Editing a minibinder against the ATP synthase epsilon chain

The target was the epsilon chain of ATP synthase from Pseudomonadota, a small subunit of the enzyme's central stalk. Its binding site lay across several beta strands and their loops, with a helix at one edge.

Target sequence: MTLALEIISPERLLLARQVSMVVIPGTEGDLGILPEHAKLITSLRGGMIDIYEDDEIIDRFFVSGGFAEITETRCTVLADEIMKLADINRDTAAEQLAAAETEYRDVDEADPTAWRNASDRLITAQARIDALAHQ

The starting minibinder, 93 residues long: SEELRRAARELQEAIERGADPEEIYRKIFDLKLALFEAEGVRRGSFEDAVIRIEYGDEEITIRFSEEYAEILESARRMGNRWFRGLLERLRRR

In silico complex, binder last:
């Protein structure tokens, strides 16, 4: 039994295939999606998408955020930004984390929109650094 | 085409009805997918709580009410990035 997985970025359809399972980074925690999963729409935080075929991970992507629609037979991911785990450059990730830390330190806490944006960028940058441990 | 107009109308109607956040997220998802599949989108933006899409010779607008402030902030952040990427894809065809 398999699940139809589609991953779409603004630029292209990145992936469309039948898979055994996919793990996605929901805002409330990682979600393991198997065939016959209950219907769900969720937002995604920065984190990893792990794609399984017969109990083996066959591909891993980092996503900066997005949405997922899940049905019993399908999982569709609309990713804001996405790249293969292997393509994450360590030096670039470190630069992005440093920039996000500076923005967060300098943000006006009395501006809740700016504070939330800076916080989200920092969370995503940290998740990108954490993903390097899995390369 | 008709799927883009339908998705936009349904999102606007859900906003006016005061639908719960899960329904609004679903309609935003449908709109993003319709935008990805549509041909003829020339410009798009999300400013001042308004999504604007130039499609063919018409402009489609969707206006968020104040009660969706949290969703609005998330949707704005992702929506403008989505529009920028989509337009770059269409130019490269």
């Amino acid at each position: 039994m398999t699940l139809a997985l589609e991953i779409i970025s603004p630029e292209r359809l990145l992936l469309a295939r039948q898979v055994s399972m996919v793990v996605i980074p929901g805002t409330e925690g990682d979600l393991g999606i198997l065939p016959e999963h209950a219907k769900l729409i969720t937002s995604l935080r920065g984190g990893m998408i792990d794609i399984y075929e017969d109990d083996e991970i066959i591909d891993r992507f980092f996503v900066s955020g997005g949405f997922a629609e899940i049905t019993e037979t399908r999982c569709t991911v609309l990713a804001d930004e996405i790249m293969k785990l292997a393509d994450i450059n360590r030096d670039t990730a470190a630069e992005q984390l440093a920039a996000a830390e500076t923005e967060y330190r300098d943000v006006d806490e009395a501006d809740p929109t700016a504070w939330r944006n800076a916080s989200d960028r920092l969370i995503t940058a940290q998740a990108r650094i954490d993903a390097l441990a899995h390369q | 085409s008709e799927e883009l107009r339908r998705a936009a109308r349904e999102l606007q109607e859900a906003i006016e009805r005061g639908a719960d956040p899960e329904e609004i997220y679903r309609k935003i998802f449908d709109l993003k997918l319709a935008l990805f599949e549509a041909e003829g989108v020339r410009r798009g933006s999300f400013e001042d709580a308004v999504i604007r899409i130039e499609y063919g010779d018409e402009e489609i607008t969707i206006r968020f009410s104040e009660e969706y402030a949290e969703i609005l902030e998330s949707a704005r952040r992702m929506g403008n990035r989505w529009f920028r990427g989509l337009l770059e894809r269409l130019r490269r065809r």

On the target, Ile8, Ile41, Phe67 and Leu78 formed a hydrophobic patch bordered by the acidic Glu11, Glu69 and Asp80. The binder faced it with its second and third helices. All structures, and all gains or losses in binding, were computed rather than measured. Each variant was made by editing the best design so far.

With Lys32Leu, Met78Ile and Trp82Phe, the binder was predicted to bind the target more readily. Leu32 kept the contact with target Leu78 without lysine's charge, while Ile78 stayed on target Gly66 and Phe67 but left Asp80. Phe82 kept tryptophan's contacts with target Ser9, Pro10 and Leu78 and added Ile8. Elsewhere, binder Arg77 gained a salt bridge to target Asp80. Compact nonpolar side chains plausibly suited the patch, and all three edits were carried forward.

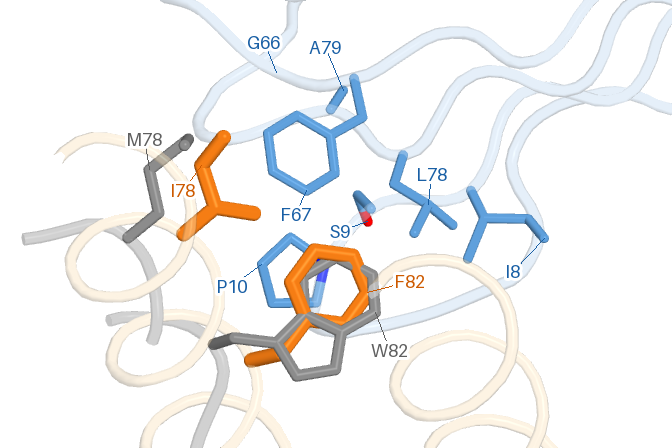
Trp82Phe and Met78Ile near target Ile8, Pro10, Phe67 and Leu78, with old side chains gray, new ones orange and target residues blue. These views use one predicted model apiece and draw its polar contacts as dashes; the description keeps to bonds found in a majority of the models.

The computed guess for Phe36Met and Gly44Ala was that they greatly weakened binding. Binder Phe36 had rested against target Ile8, Arg12 and Leu13, while Gly44 had no lasting contact. The variant could not be placed reliably, so its new contacts were unknown. Either losing the flat ring or restricting glycine's flexible backbone might have been responsible.

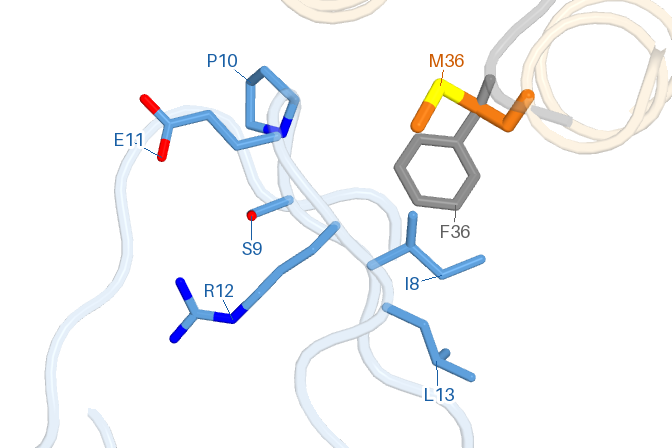
Phe36Met beside target Ile8, Arg12 and Leu13.

Model output for Phe29Met with Phe36Met showed severely impaired binding, with no dependable arrangement of the complex. Binder Phe29 had sat centrally, touching target Ile41, Phe67, Ala68, Glu69, Thr76 and Leu78. Methionine is hydrophobic too, but two flexible chains probably could not replace two broad, rigid rings.

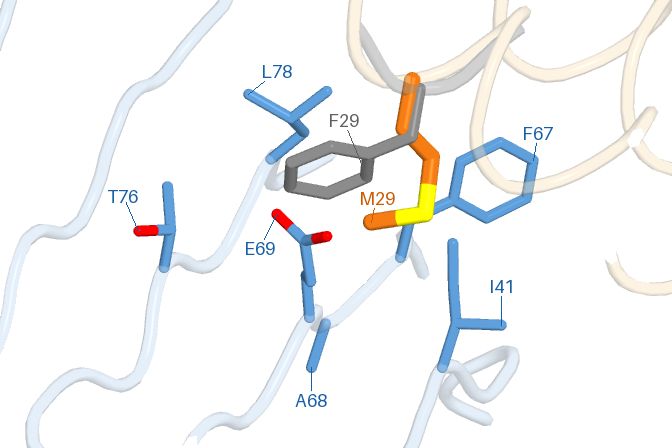
Phe29Met near target Ile41, Phe67 and Leu78, with the variant laid onto the earlier design's pose.

Against the target, the Phe29Met and Phe82Ile variant was predicted to perform far worse than the best design so far. It removed the central ring and the ring beside target Pro10, and its position became uncertain. Each binding helix may have lost an anchor.

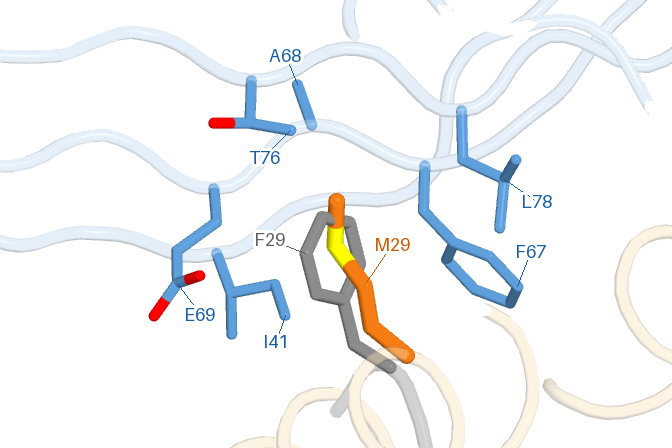
Phe29Met among target Phe67, Glu69, Thr76 and Leu78.

Given Phe82Leu and Arg89Val, the binder was expected to bind far less readily. Arg89 had lain against target Glu11 and hydrogen-bonded to the backbone of Pro10. No trustworthy complex emerged, but valine's side chain cannot make that bond, and leucine offers less packing surface than phenylalanine.

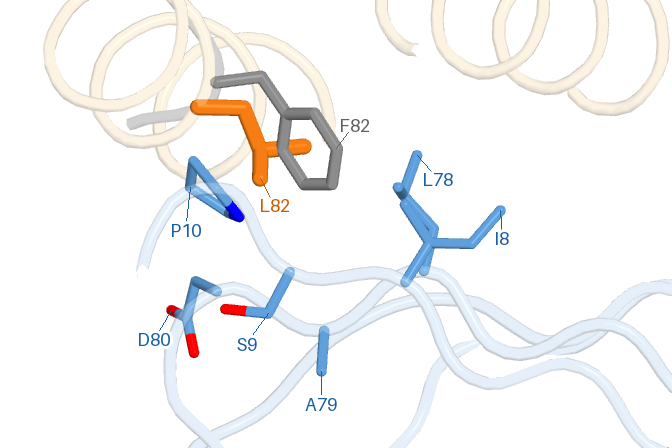
Phe82Leu near target Ile8, Pro10 and Leu78.

For Ala34Arg, Ile51Leu and Phe82Met, the prediction was weaker binding. Binder positions 34 and 51 had no consistent target contact before or after. Met82 held on to target Pro10 but lost Ile8, Ser9 and Leu78, and binder Ala75 left target Phe67. That thinner packing was a likely cause, though the other edits could have affected the fold.

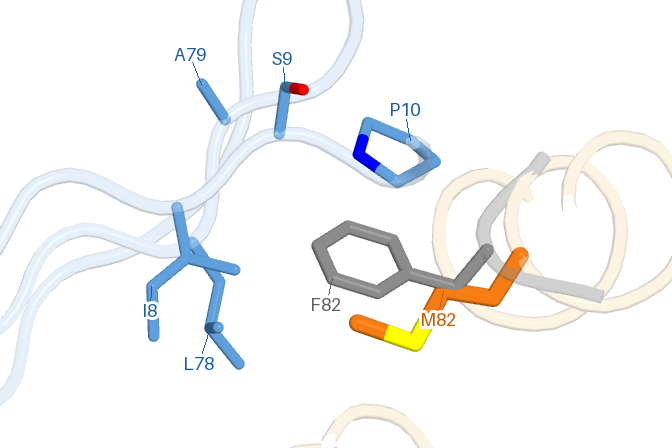
Phe82Met beside target Ile8, Ser9, Pro10 and Leu78.

Modelling Arg26Met with Phe29Ile gave sharply impaired binding and no reliable placement. Methionine could not preserve Arg26's salt bridge to target Glu69, and the shorter, branched isoleucine probably could not span the strands as Phe29 had.

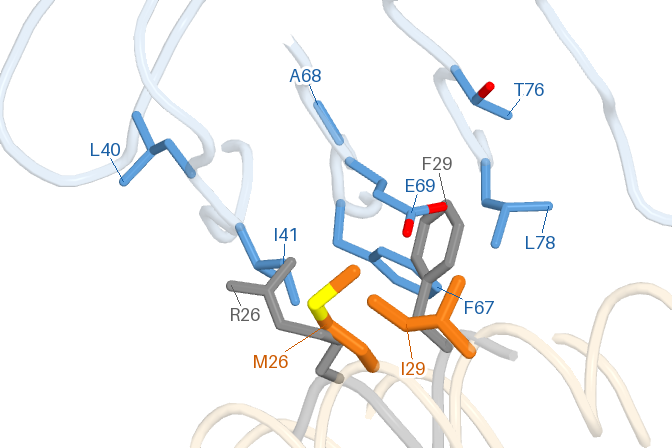
Phe29Ile and Arg26Met near target Ile41, Phe67 and Glu69.

The Leu33Trp and Ile78Leu variant fared far worse in the prediction than the best design so far. Binder Leu33 had only grazed target Ile8 and Leu78, while Ile78 had sat against target Gly66 and Phe67. Tryptophan may have crowded the interface, or leucine's different branching may have fitted poorly; the structure was too uncertain to tell.

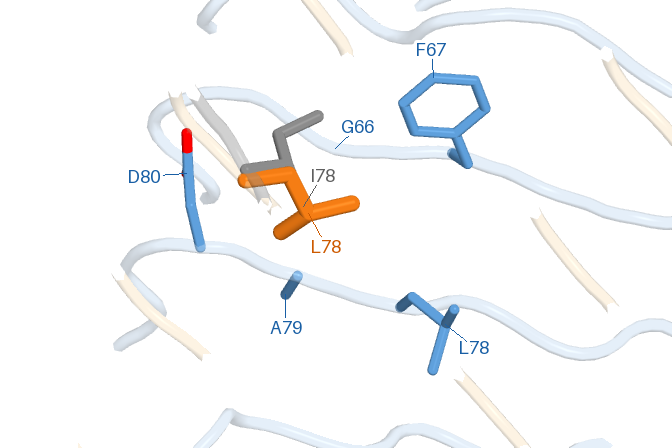
Ile78Leu beside target Gly66, Phe67 and Leu78.

Carrying Phe36Asp and Arg89His, the binder was predicted to bind much less readily, and its location was unresolved. Aspartate put a small charged group where a ring had covered target Ile8 and Leu13. Histidine probably lacked arginine's reach to the backbone of target Pro10.

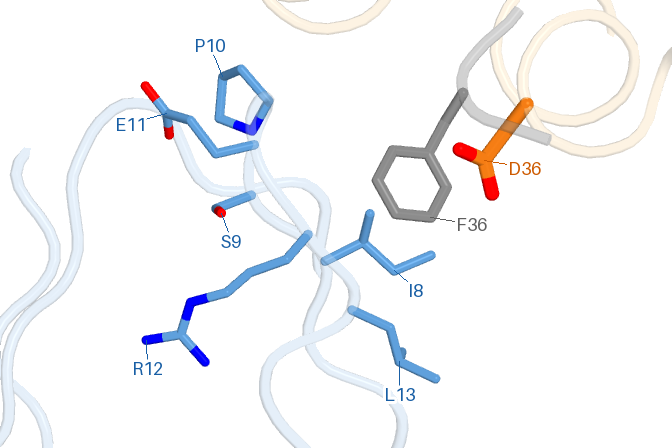
Phe36Asp near target Ile8, Arg12 and Leu13.

The computed expectation for Tyr25Val and Phe36Tyr was weakened binding. Val25 still touched target Ile41 and Phe67 but gave up Thr42 and a hydrogen bond to Ser43. Tyr36 gained hydrogen bonds to the backbone of target Arg12 and Leu13, yet stopped packing against Leu13. A hydroxyl must shed water to make such bonds, so they may have brought little net benefit.

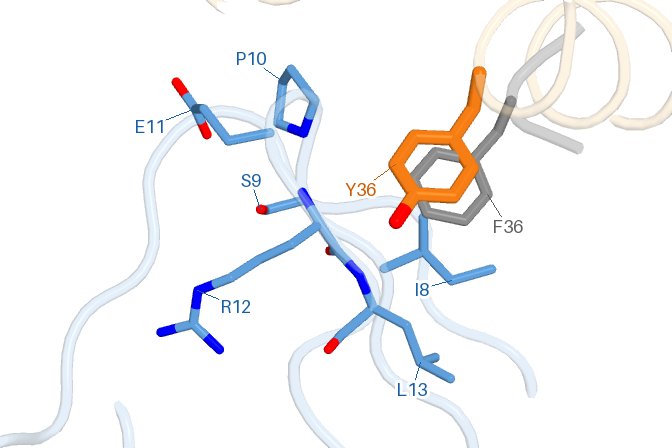
Phe36Tyr alongside target Ile8, Arg12 and Leu13.

For Glu73Leu and Arg89Lys, the model returned greatly impaired binding without a credible complex. Leucine could not keep Glu73's salt bridge to target Arg116. Lysine preserved the positive charge at binder position 89, but perhaps not arginine's hydrogen-bonding geometry at target Pro10.

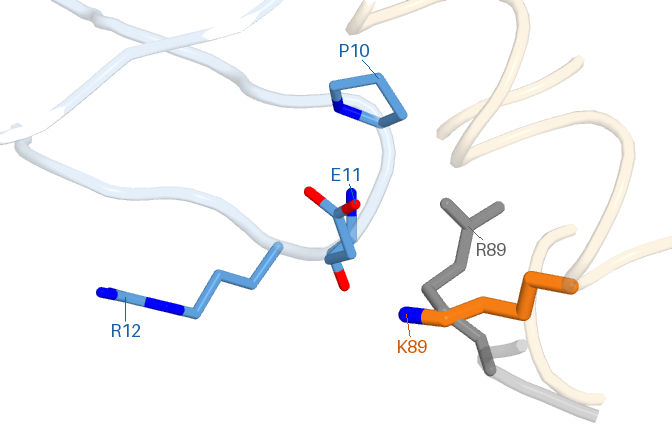
Arg89Lys near target Pro10, Glu11 and Arg12, with the variant laid onto the earlier design's pose.

Against the target, the Phe29Asp and Glu73Gln variant was computed to fall far below the best design so far. Its contacts could not be established. Burying aspartate against target Phe67 and Leu78 would probably be costly, and glutamine lacked the charge that had paired with target Arg116.

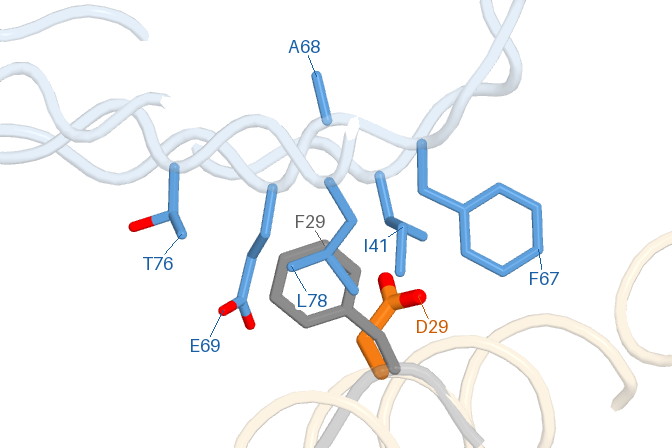
Phe29Asp near target Phe67, Glu69 and Leu78, with the variant laid onto the earlier design's pose.

After Arg26Tyr, Arg81Lys and Phe82Leu, the binder was expected to bind far less readily, with no clear docking position. The two arginines had formed salt bridges to target Glu69 and Asp80, respectively. Lysine might have kept the second, but tyrosine could not keep the first, and the ring beside target Pro10 was gone again.

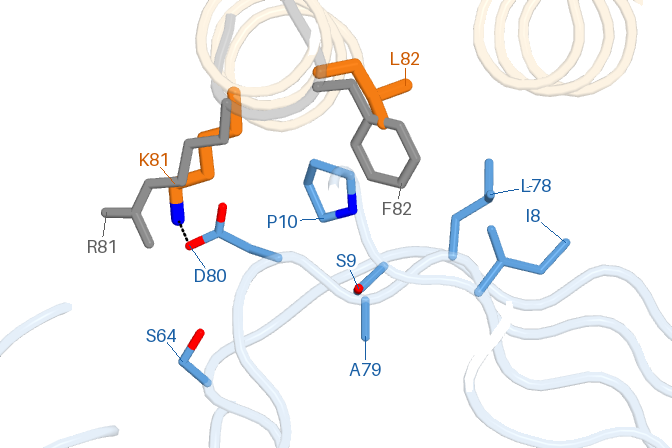
Arg81Lys and Phe82Leu near target Pro10, Leu78 and Asp80.

The prediction for Tyr25Val with Arg26Lys was stronger binding. Val25 again kept target Ile41 and Phe67 while losing Thr42 and Ser43. Lys26 preserved the salt bridge to target Glu69 and added packing against it and Ile41, which binder Glu22 now touched too. The smaller valine may have let its neighbours settle closer. Both edits were kept, and the result cast suspicion on Phe36Tyr in the earlier pairing.

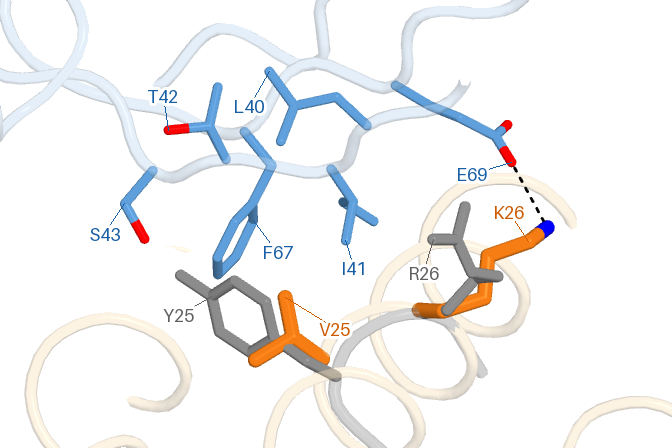
Tyr25Val and Arg26Lys beside target Ile41, Ser43, Phe67 and Glu69.

Model output for Gly79Thr and Arg81Asn indicated improved binding. Asn81 stayed against target Pro10 and traded arginine's salt bridges with target Asp80 and Glu81 for a hydrogen bond to Asp80. Binder position 79 made no steady contact either way. Binder Arg77 gained packing against target Asp80, and binder Ile78 against target Leu78, suggesting a more snugly seated third helix. Both edits were carried forward.

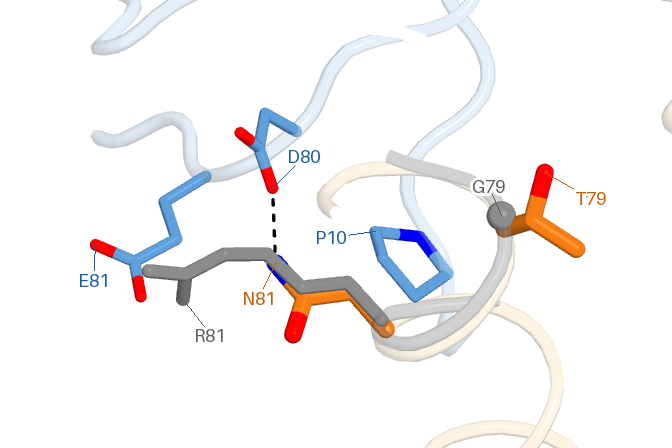
Arg81Asn and Gly79Thr with target Pro10, Asp80 and Glu81.

The Ile78Tyr, Asn81Ser and Arg84Leu variant was predicted to perform far worse than the best design so far. Tyr78 hydrogen-bonded to the backbone of target Leu78 and Ala79 but lost Phe67. Ser81 touched target Asp80 without the hydrogen bond and left Pro10, while Leu84 gave up a salt bridge to target Glu11. The new bonds apparently did not repay these losses.

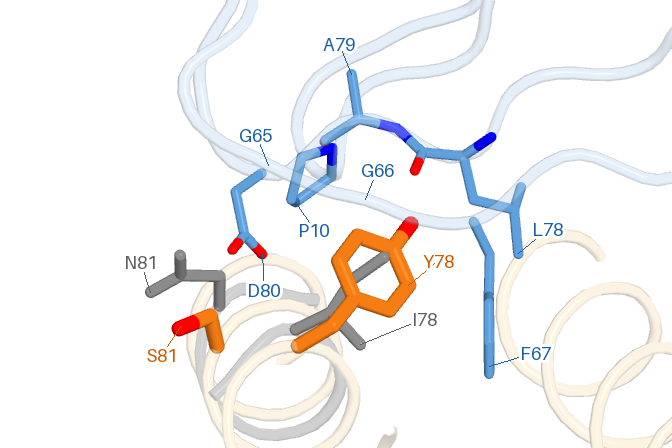
Ile78Tyr and Asn81Ser near target Phe67, Leu78, Ala79 and Asp80.

With Glu22Gln, Phe82Tyr and Arg89Pro, the modelled binder bound much less readily. Gln22 still touched target Ile41, but Tyr82 retained only target Pro10, and Pro89 lost arginine's hold on that loop. Binder Phe36 shifted from target Arg12 and Leu13 to Ser9 and Pro10. The added hydroxyl may have suited the hydrophobic patch poorly, and proline may have distorted the helix.

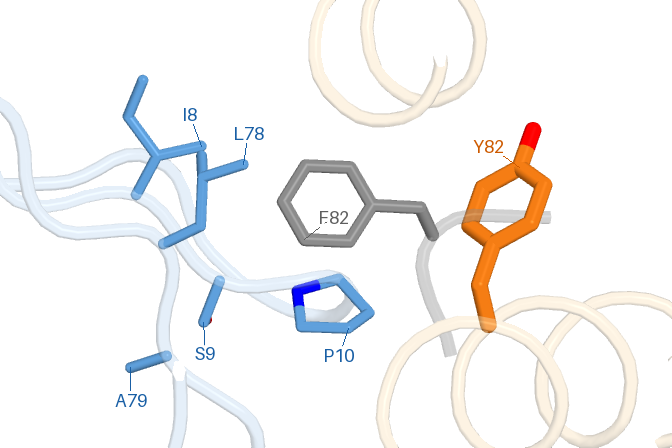
Phe82Tyr beside target Ile8, Pro10 and Leu78.

The computed guess for Ser1Asp and Arg6Glu was that they left binding about the same. Neither position, at the binder's tip and in its first helix, engaged the target before or after, which probably explained why the charge changes mattered little. The edits were not kept.

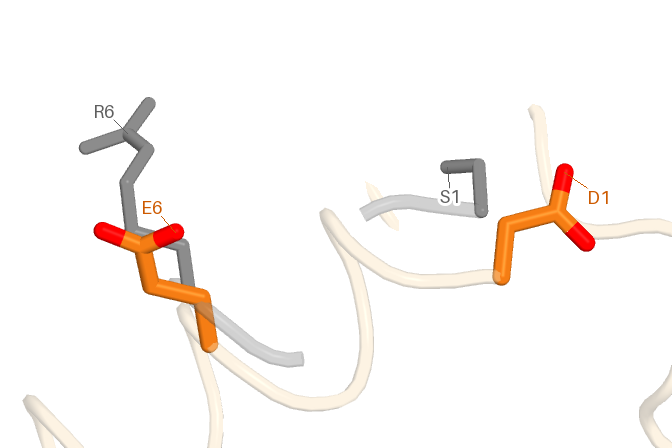
Ser1Asp and Arg6Glu, with no target residue close enough to be drawn.

Modelling Val25Tyr, Ile78Met and Phe82Leu gave heavily impaired binding. Tyr25 kept target Ile41 but lost Phe67, and Met78 kept target Phe67 but exchanged its other partners for Ser43. Leu82 moved from target Ile8, Ser9, Pro10 and Leu78 to Gly66, Phe67 and Asp80, while binder Asn81 lost its hydrogen bond. The third helix appeared to have slid across the site.

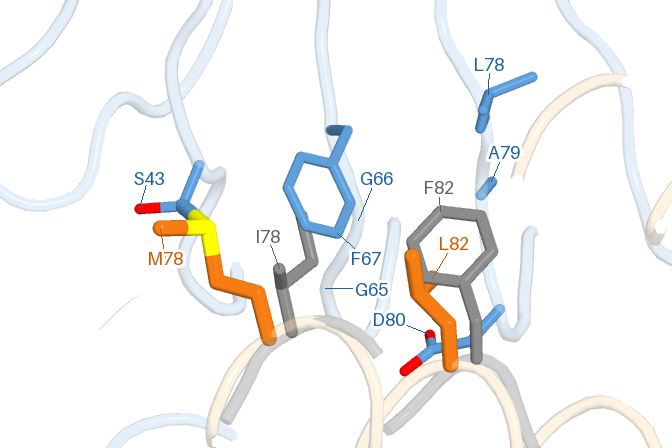
Ile78Met and Phe82Leu near target Ser43, Phe67 and Asp80, with the old binder laid onto the new pose.

The best design overall combined Tyr25Val, Arg26Lys, Lys32Leu, Met78Ile, Gly79Thr, Arg81Asn and Trp82Phe. It was predicted to bind far better than the start, with a confidently modelled interface.

Final sequence: SEELRRAARELQEAIERGADPEEIVKKIFDLLLALFEAEGVRRGSFEDAVIRIEYGDEEITIRFSEEYAEILESARRITNNFFRGLLERLRRR

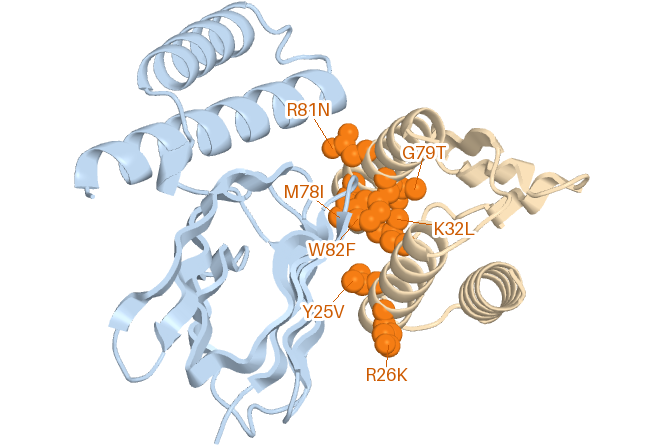
The whole final complex, with the target pale blue, the binder pale orange and side chains that differ from the start as orange spheres.

For this target, the predictions favored a hydrophobic binder face built around three phenylalanines: Phe29 over target Phe67 and Leu78, Phe36 against target Ile8 and Leu13, and Phe82 beside target Pro10. The binder's smaller Val25, Leu32 and Ile78 filled in around them. At the acidic rim, the favored design paired binder Lys26 with target Glu69, Arg77 and Asn81 with target Asp80, and Arg84 with target Glu11, while binder Arg89 reached the backbone of target Pro10.

Because edits always came in groups, no single substitution was proven responsible. Still, the predictions consistently went against variants that replaced any of the three phenylalanines, even with tyrosine or another hydrophobic residue, or that changed binder Glu73, Ile78 or Arg89. They favored keeping close nonpolar packing in the centre and polar partners at the rim, and avoiding new hydrogen bonds that came at the expense of that packing.